Interviewer: The target is a bacterial predicted DNA-binding protein with an XRE-type HTH domain.

Its sequence is: MSKIESYASVWDALADTSEQAANLRARAELMQQIADIVKQSAWTQTEAASHCGVTQPRVNDLLRGRVSRFSLDALVNMAAALGRRVHVELELA

The starting minibinder is: GPAEEEALKDLQLAYEYLDEIKDIDPDAGKAMERVKKVFDQAIAKGHDSPEILQLYEDLKAMKAAQ

Backbone model:
């Protein structure tokens, strides 16, 4: 009988551990919200960088979805620079 | 449909992550193999849009270039 492998989500497949998968998912979700704010602003990337408190290449990484380049700390700091409060909830997995 | 659009979004993010770590993480090849199984699962569920199929081909090419 062949071995069957399946994954509940892409994050489980990307990560080596469930902890890593959870971290990637959280970063990706926060990144998307910050990117949406930037995209809706009509800012140039240079203006977005100033508002986010980062460099313009950093904004480009954000908009491209380069999740590996952002820590949760960095994303919270960017959200705060944009005047946004990060709200968190825990639910059973 | 909405489920297929969500699947494409997740698969695109997974592809971008793998593209970024492929030259840094020695375990990237194992992650690529696991993500290929997620593509197989999506296609088996009927999520076989041209976009998903092309992304799968791109992932296979990425792995082969390893």
């Amino acid at each position: 009988m062949s071995k069957i492998e399946s994954y509940a989500s892409v994050w489980d497949a990307l990560a080596d551990t469930s902890e890593q998968a959870a971290n990637l998912r959280a970063r990706a979700e926060l990144m998307q919200q910050i990117a949406d704010i930037v995209k809706q602003s009509a800012w140039t990337q240079t203006e977005a960088a100033s508002h986010c408190g980062v460099t313009q290449p950093r904004v480009n990484d954000l908009l491209r979805g380069r999740v590996s380049r952002f820590s949760l700390d960095a994303l919270v700091n960017m959200a705060a620079a944009l005047g946004r409060r990060v709200h968190v909830e825990l639910e059973l997995a | 449909g909405p489920a297929e659009e969500e699947a494409l979004k997740d698969l695109q993010l997974a592809y971008e992550y793998l593209d970024e770590i492929k030259d840094i993480d020695p375990d990237a090849g194992k992650a690529m193999e696991r993500v290929k199984k997620v593509f197989d699962q999506a296609i088996a569920k009927g999520h076989d849009s041209p976009e998903i199929l092309q992304l799968y081909e791109d992932l296979k090419a990425m792995k082969a270039a390893q």

Every structure and binding effect here is computed, not measured.

What happens when the binder takes A14L and A31I together?

Designer: Predicted affinity falls. Binder A14 rests against target V10 and L14, while binder A31 grazes target A13 and L14. The mutant has no reliable bound arrangement. Crowding is plausible, but neither mutation can be blamed alone.

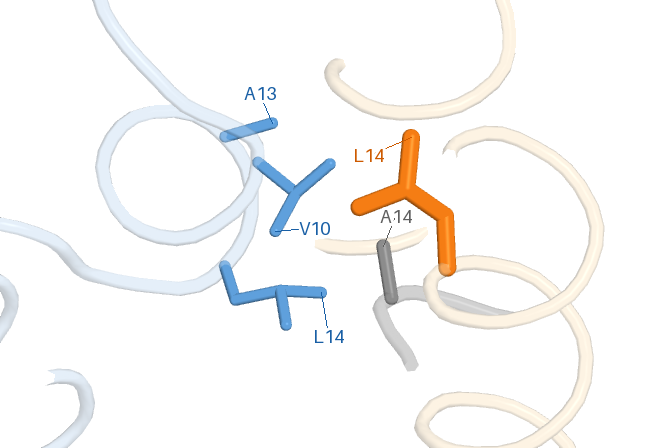
Binder A14L is shown with the old side chain in gray, the new one in orange, and target V10, A13 and L14 in blue. In every panel, a dashed line is a polar contact in that particular model; a bond that most other predictions lack is treated as absent in the text.

Interviewer: What about L18M, in the binder's first helix?

Designer: The modelled interface deteriorates. Leucine touches target L14, whereas methionine finds no lasting partner, and binder Q41 loses its hydrogen bond to the target Y7 backbone. The branched leucine probably fits this hydrophobic spot better.

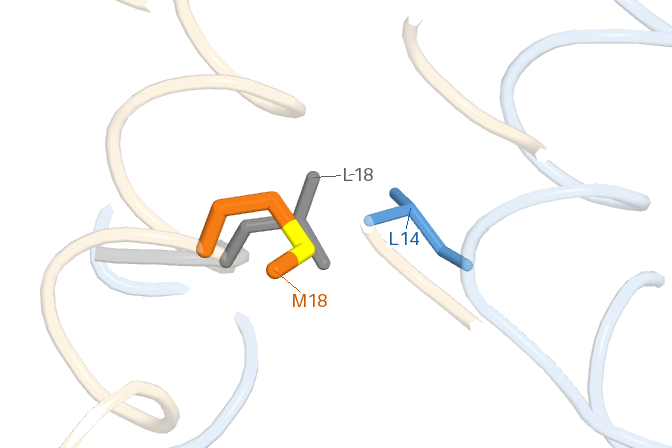
Binder L18M is shown beside target L14.

Interviewer: And R34W, in the second helix?

Designer: Predicted affinity falls sharply. The arginine lies against target Y7 and A13, hydrogen-bonds to the backbone of A13 and A15, and forms a salt bridge with D16. Tryptophan cannot reproduce that polar network, which may be why the mutant cannot be placed with confidence.

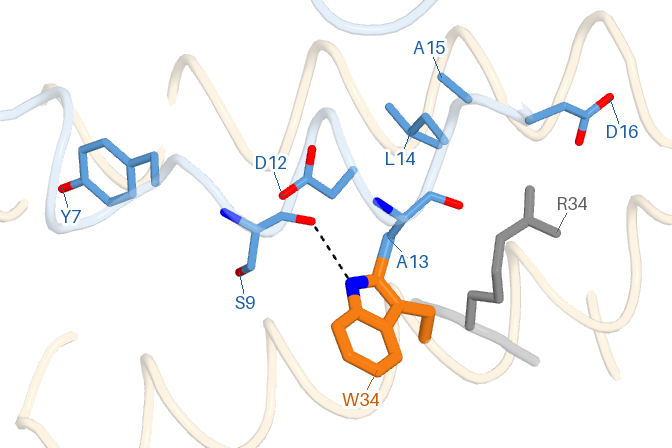
Binder R34W is shown with target residues including Y7, A13, A15 and D16.

Interviewer: How does E16Y with Y17R fare?

Designer: The modelled interface deteriorates badly, leaving the binding geometry uncertain. In the starting design, binder E16 pairs with target R66, and binder Y17 nestles against target L14, L24, V67 and S68. Losing the acid could hurt, as could putting a charge on a largely hydrophobic patch.

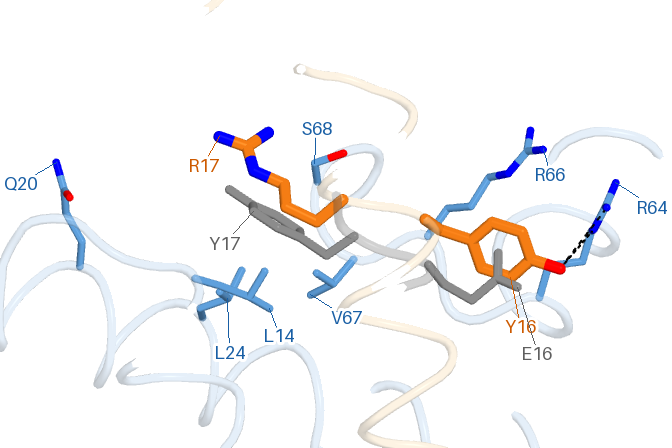
Binder E16Y and Y17R are shown with target residues including L14, L24, R66 and V67.

Interviewer: What does L11M do?

Designer: Predicted affinity hardly moves. This first-helix leucine only brushes target V10, and methionine makes no consistent contact, so the position seems peripheral.

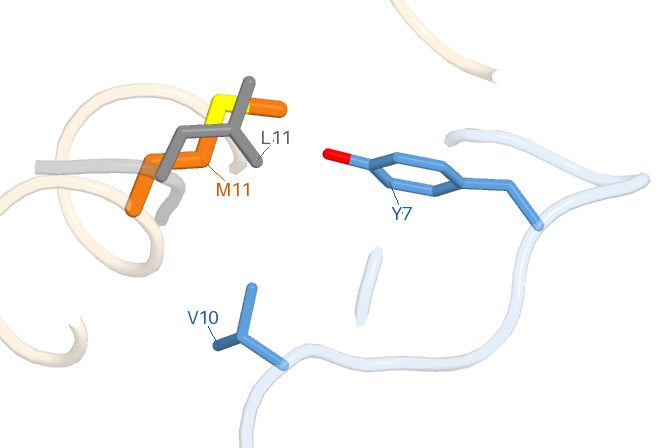
Binder L11M is shown with target Y7 and V10.

Interviewer: Next, D19G with K37R?

Designer: The modelled interface holds about level. Glycine gives up a salt bridge to target R66. Arginine keeps the lysine's bridge to target E5 but loses its contact with target Y7. Neither lost contact appears essential, and the starting design remains the incumbent.

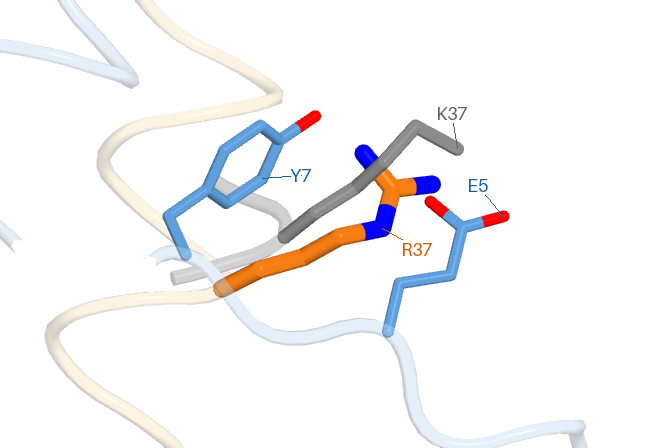
Binder K37R is shown with target E5 and Y7.

Interviewer: And I21E?

Designer: Predicted affinity is essentially unchanged. The first-helix isoleucine has no stable partner, while glutamate hydrogen-bonds to target S68. That bond may only repay the cost of displacing water.

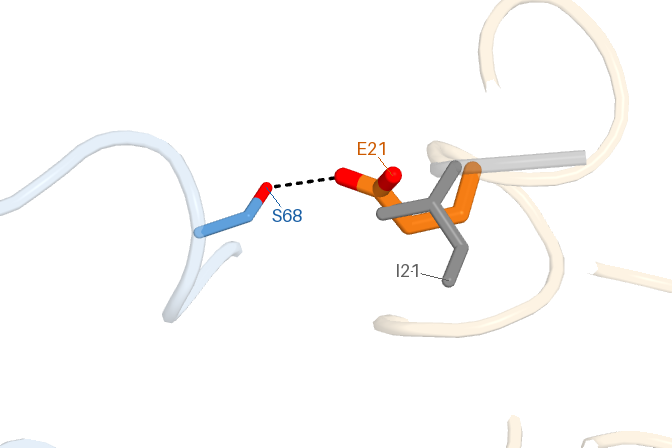
Binder I21E is shown beside target S68.

Interviewer: What comes of A31R?

Designer: Predicted affinity rises sharply, and this mutant becomes the incumbent. Where alanine scarcely reaches the target from the second helix, arginine hydrogen-bonds to the target L14 backbone and forms a salt bridge with target D16. Its length and charge seem well suited to that acidic loop. Binder K30 also gains a bridge to target D16, and binder E16 to target R64.

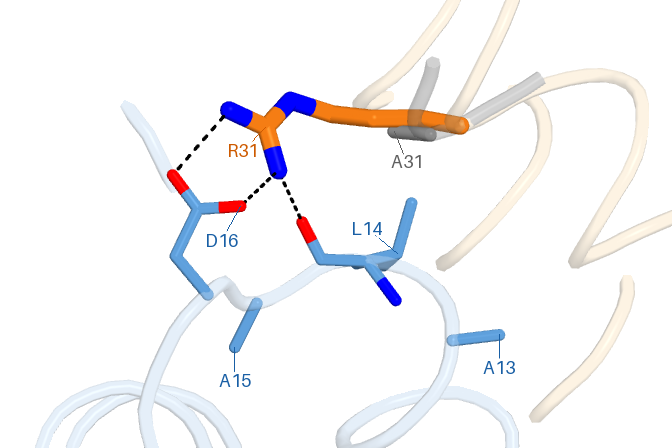
Binder A31R is shown with target A13, L14, A15 and D16.

Interviewer: On that background, what about E33R with K37I?

Designer: The modelled interface improves, so both carry forward. Binder position 33, previously unengaged, now forms a salt bridge with target E5. Isoleucine at 37 gives up the lysine's bridge to that residue but still lies against target E5 and Y7. The pair may divide charge pairing and packing between them, though their separate contributions are unknown.

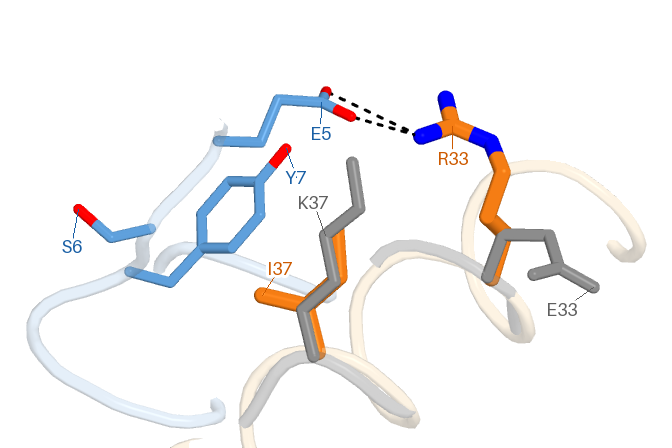
Binder E33R and K37I are shown with target E5, S6 and Y7.

Interviewer: How about K30Y with I37E?

Designer: Predicted affinity falls against the incumbent. Tyrosine loses the bridge to target D16, and glutamate loses the packing against target E5 and Y7. Both mutations make the second helix less positive near target acids, so either could contribute.

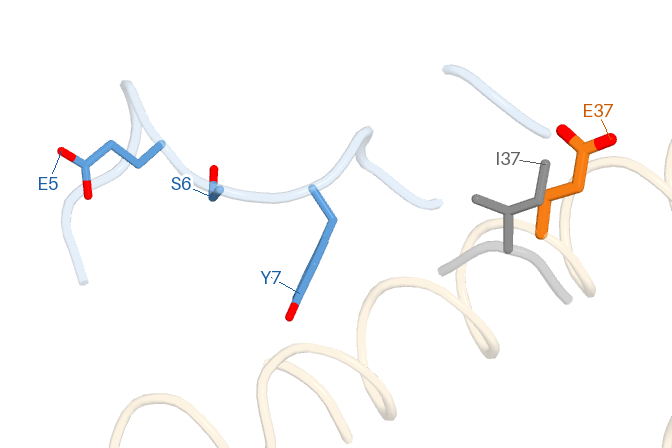
Binder I37E is shown with target E5, S6 and Y7.

Interviewer: What happens with L13I?

Designer: The modelled interface improves, giving a new incumbent. Leucine already touches target W11, Q32 and G65 from the first helix. Isoleucine keeps those and adds target A28 and V67, suggesting that branching nearer the backbone fits this surface better. Nearby, binder K9 gains a salt bridge to target D36, and binder D10 shifts from target V10 to W11 while hydrogen-bonding to target Q32.

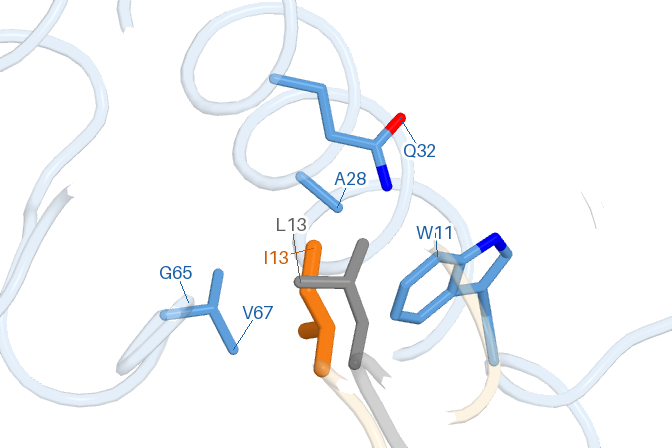
Binder L13I is shown with target W11, A28, Q32, G65 and V67.

Interviewer: And E20D?

Designer: There is little change in predicted affinity, so the incumbent stays. Like glutamate, aspartate hydrogen-bonds to target S68 and pairs with target R69, while packing against target R66 gives way to a salt bridge. Either acid seems to suit this basic patch.

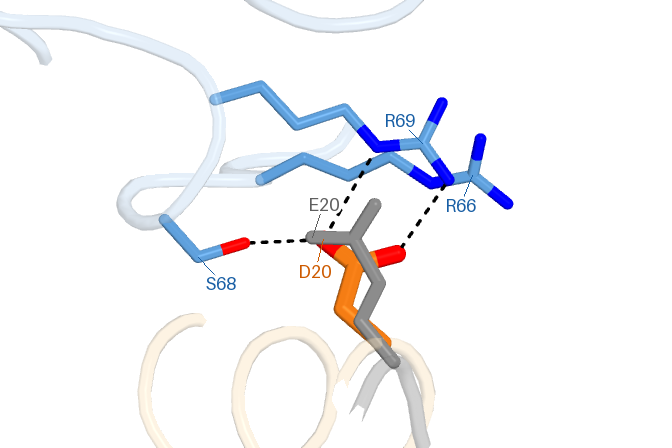
Binder E20D is shown with target R66, S68 and R69.

Interviewer: What does A14I do?

Designer: Predicted affinity falls steeply. Alanine touches target V10 in the incumbent, and isoleucine reaches target L14 as well. However, binder E16 loses packing against target R66, binder Y17 leaves target L24, and binder R33 loses its bridge to target E5. Extra bulk probably disturbs how the binder sits, which would also fit the earlier mutant containing A14L.

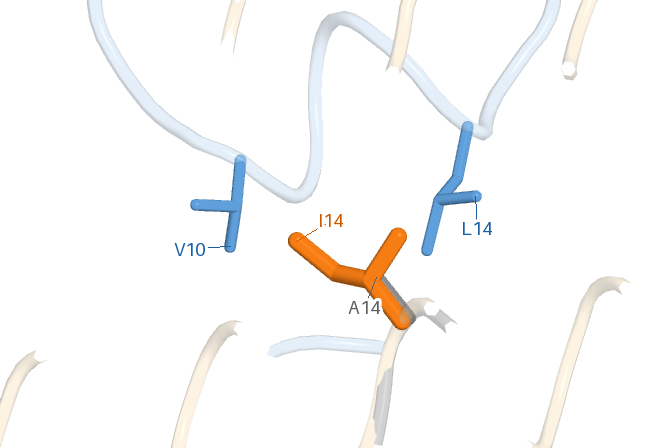
Binder A14I is shown with target V10 and L14.

Interviewer: Next, D10M with Y17S?

Designer: The modelled interface deteriorates severely. Methionine touches target V10 and W11 but lacks the aspartate's hydrogen bond to target Q32. Serine keeps contact with target L14 but loses L24 and S68. Both mutants that replace binder Y17 fare very poorly, suggesting that its ring matters, although neither isolates it.

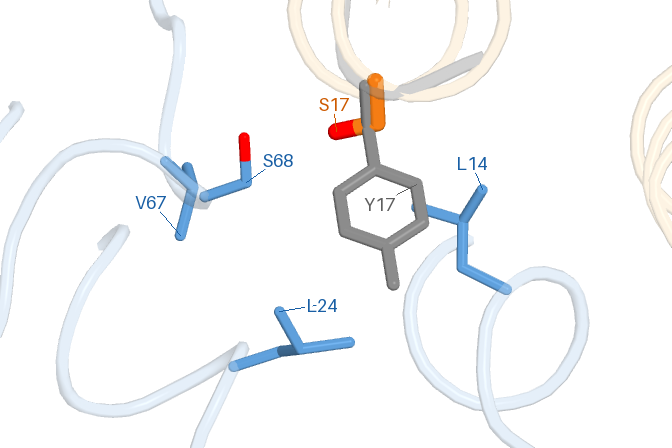
Binder Y17S is shown with target L14, L24, V67 and S68.

Interviewer: How does E6Q with E20D fare?

Designer: Predicted affinity rises, and both mutations join the incumbent. Binder E6 has no regular partner, whereas glutamine hydrogen-bonds to target Q32. Aspartate at 20 keeps the bonds to target S68 and R69 but loses the packing against target R66 and R69. Since E20D alone is neutral on the same background, the gain probably comes from E6Q or from the combination.

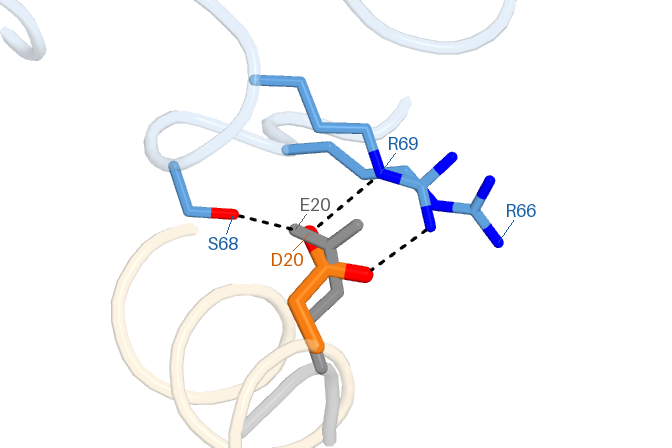
Binder E20D is shown near target R66, S68 and R69.

Interviewer: And K30H?

Designer: The modelled interface is about as good as before, and the incumbent keeps its lysine. Histidine loses the salt bridge to target D16, while binder R34 rearranges its hydrogen bonds. Binder R31 still pairs with that acid, which may make the lysine dispensable.

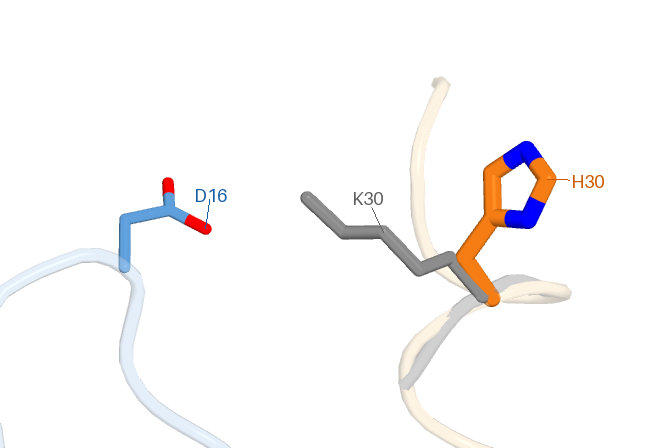
Binder K30H is shown beside target D16.

Interviewer: Which design comes out best overall?

Designer: The one carrying E6Q, L13I, E20D, A31R, E33R and K37I. Its predicted affinity is far above the starting design's, and its interface is modelled with confidence.

Its sequence is: GPAEEQALKDLQIAYEYLDDIKDIDPDAGKRMRRVKIVFDQAIAKGHDSPEILQLYEDLKAMKAAQ

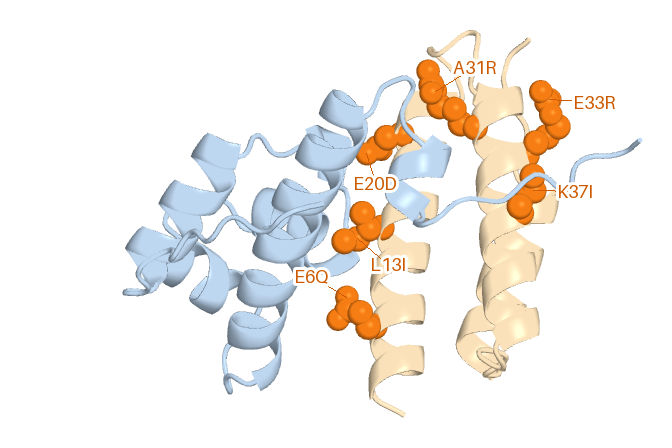
The final complex is shown with the target in pale blue, the binder in pale orange, and side chains that differ from the start as orange spheres.

Interviewer: So what does this target want from a binder?

Designer: The predictions favor a closely fitted hydrophobic center on the binder's first helix. That means isoleucine at 13 against target W11, A28 and V67, a small alanine at 14 beside target V10, leucine at 18 on target L14, and probably tyrosine at 17 across target L14 and L24.

Around that center, they favor matched polar partners. Binder acids at 16 and 20 face target R64, R66 and R69, binder Q6 and D10 hydrogen-bond to target Q32, and binder K9 meets target D36. On the second helix, arginines at 31 and 34 reach the target backbone near D16, with the former also pairing with that acid. Binder R33 and I37 are favored together near target E5 and Y7.

The changes to avoid in the binder are bulk at 14, methionine at 18, tryptophan at 34 and, less certainly, losing the ring at 17 or placing an acid at 37. Binder positions 11, 19, 21 and 30 appear more tolerant. An added contact does not by itself raise predicted affinity, so each mutation needs judging by what it does to the rest of the interface too.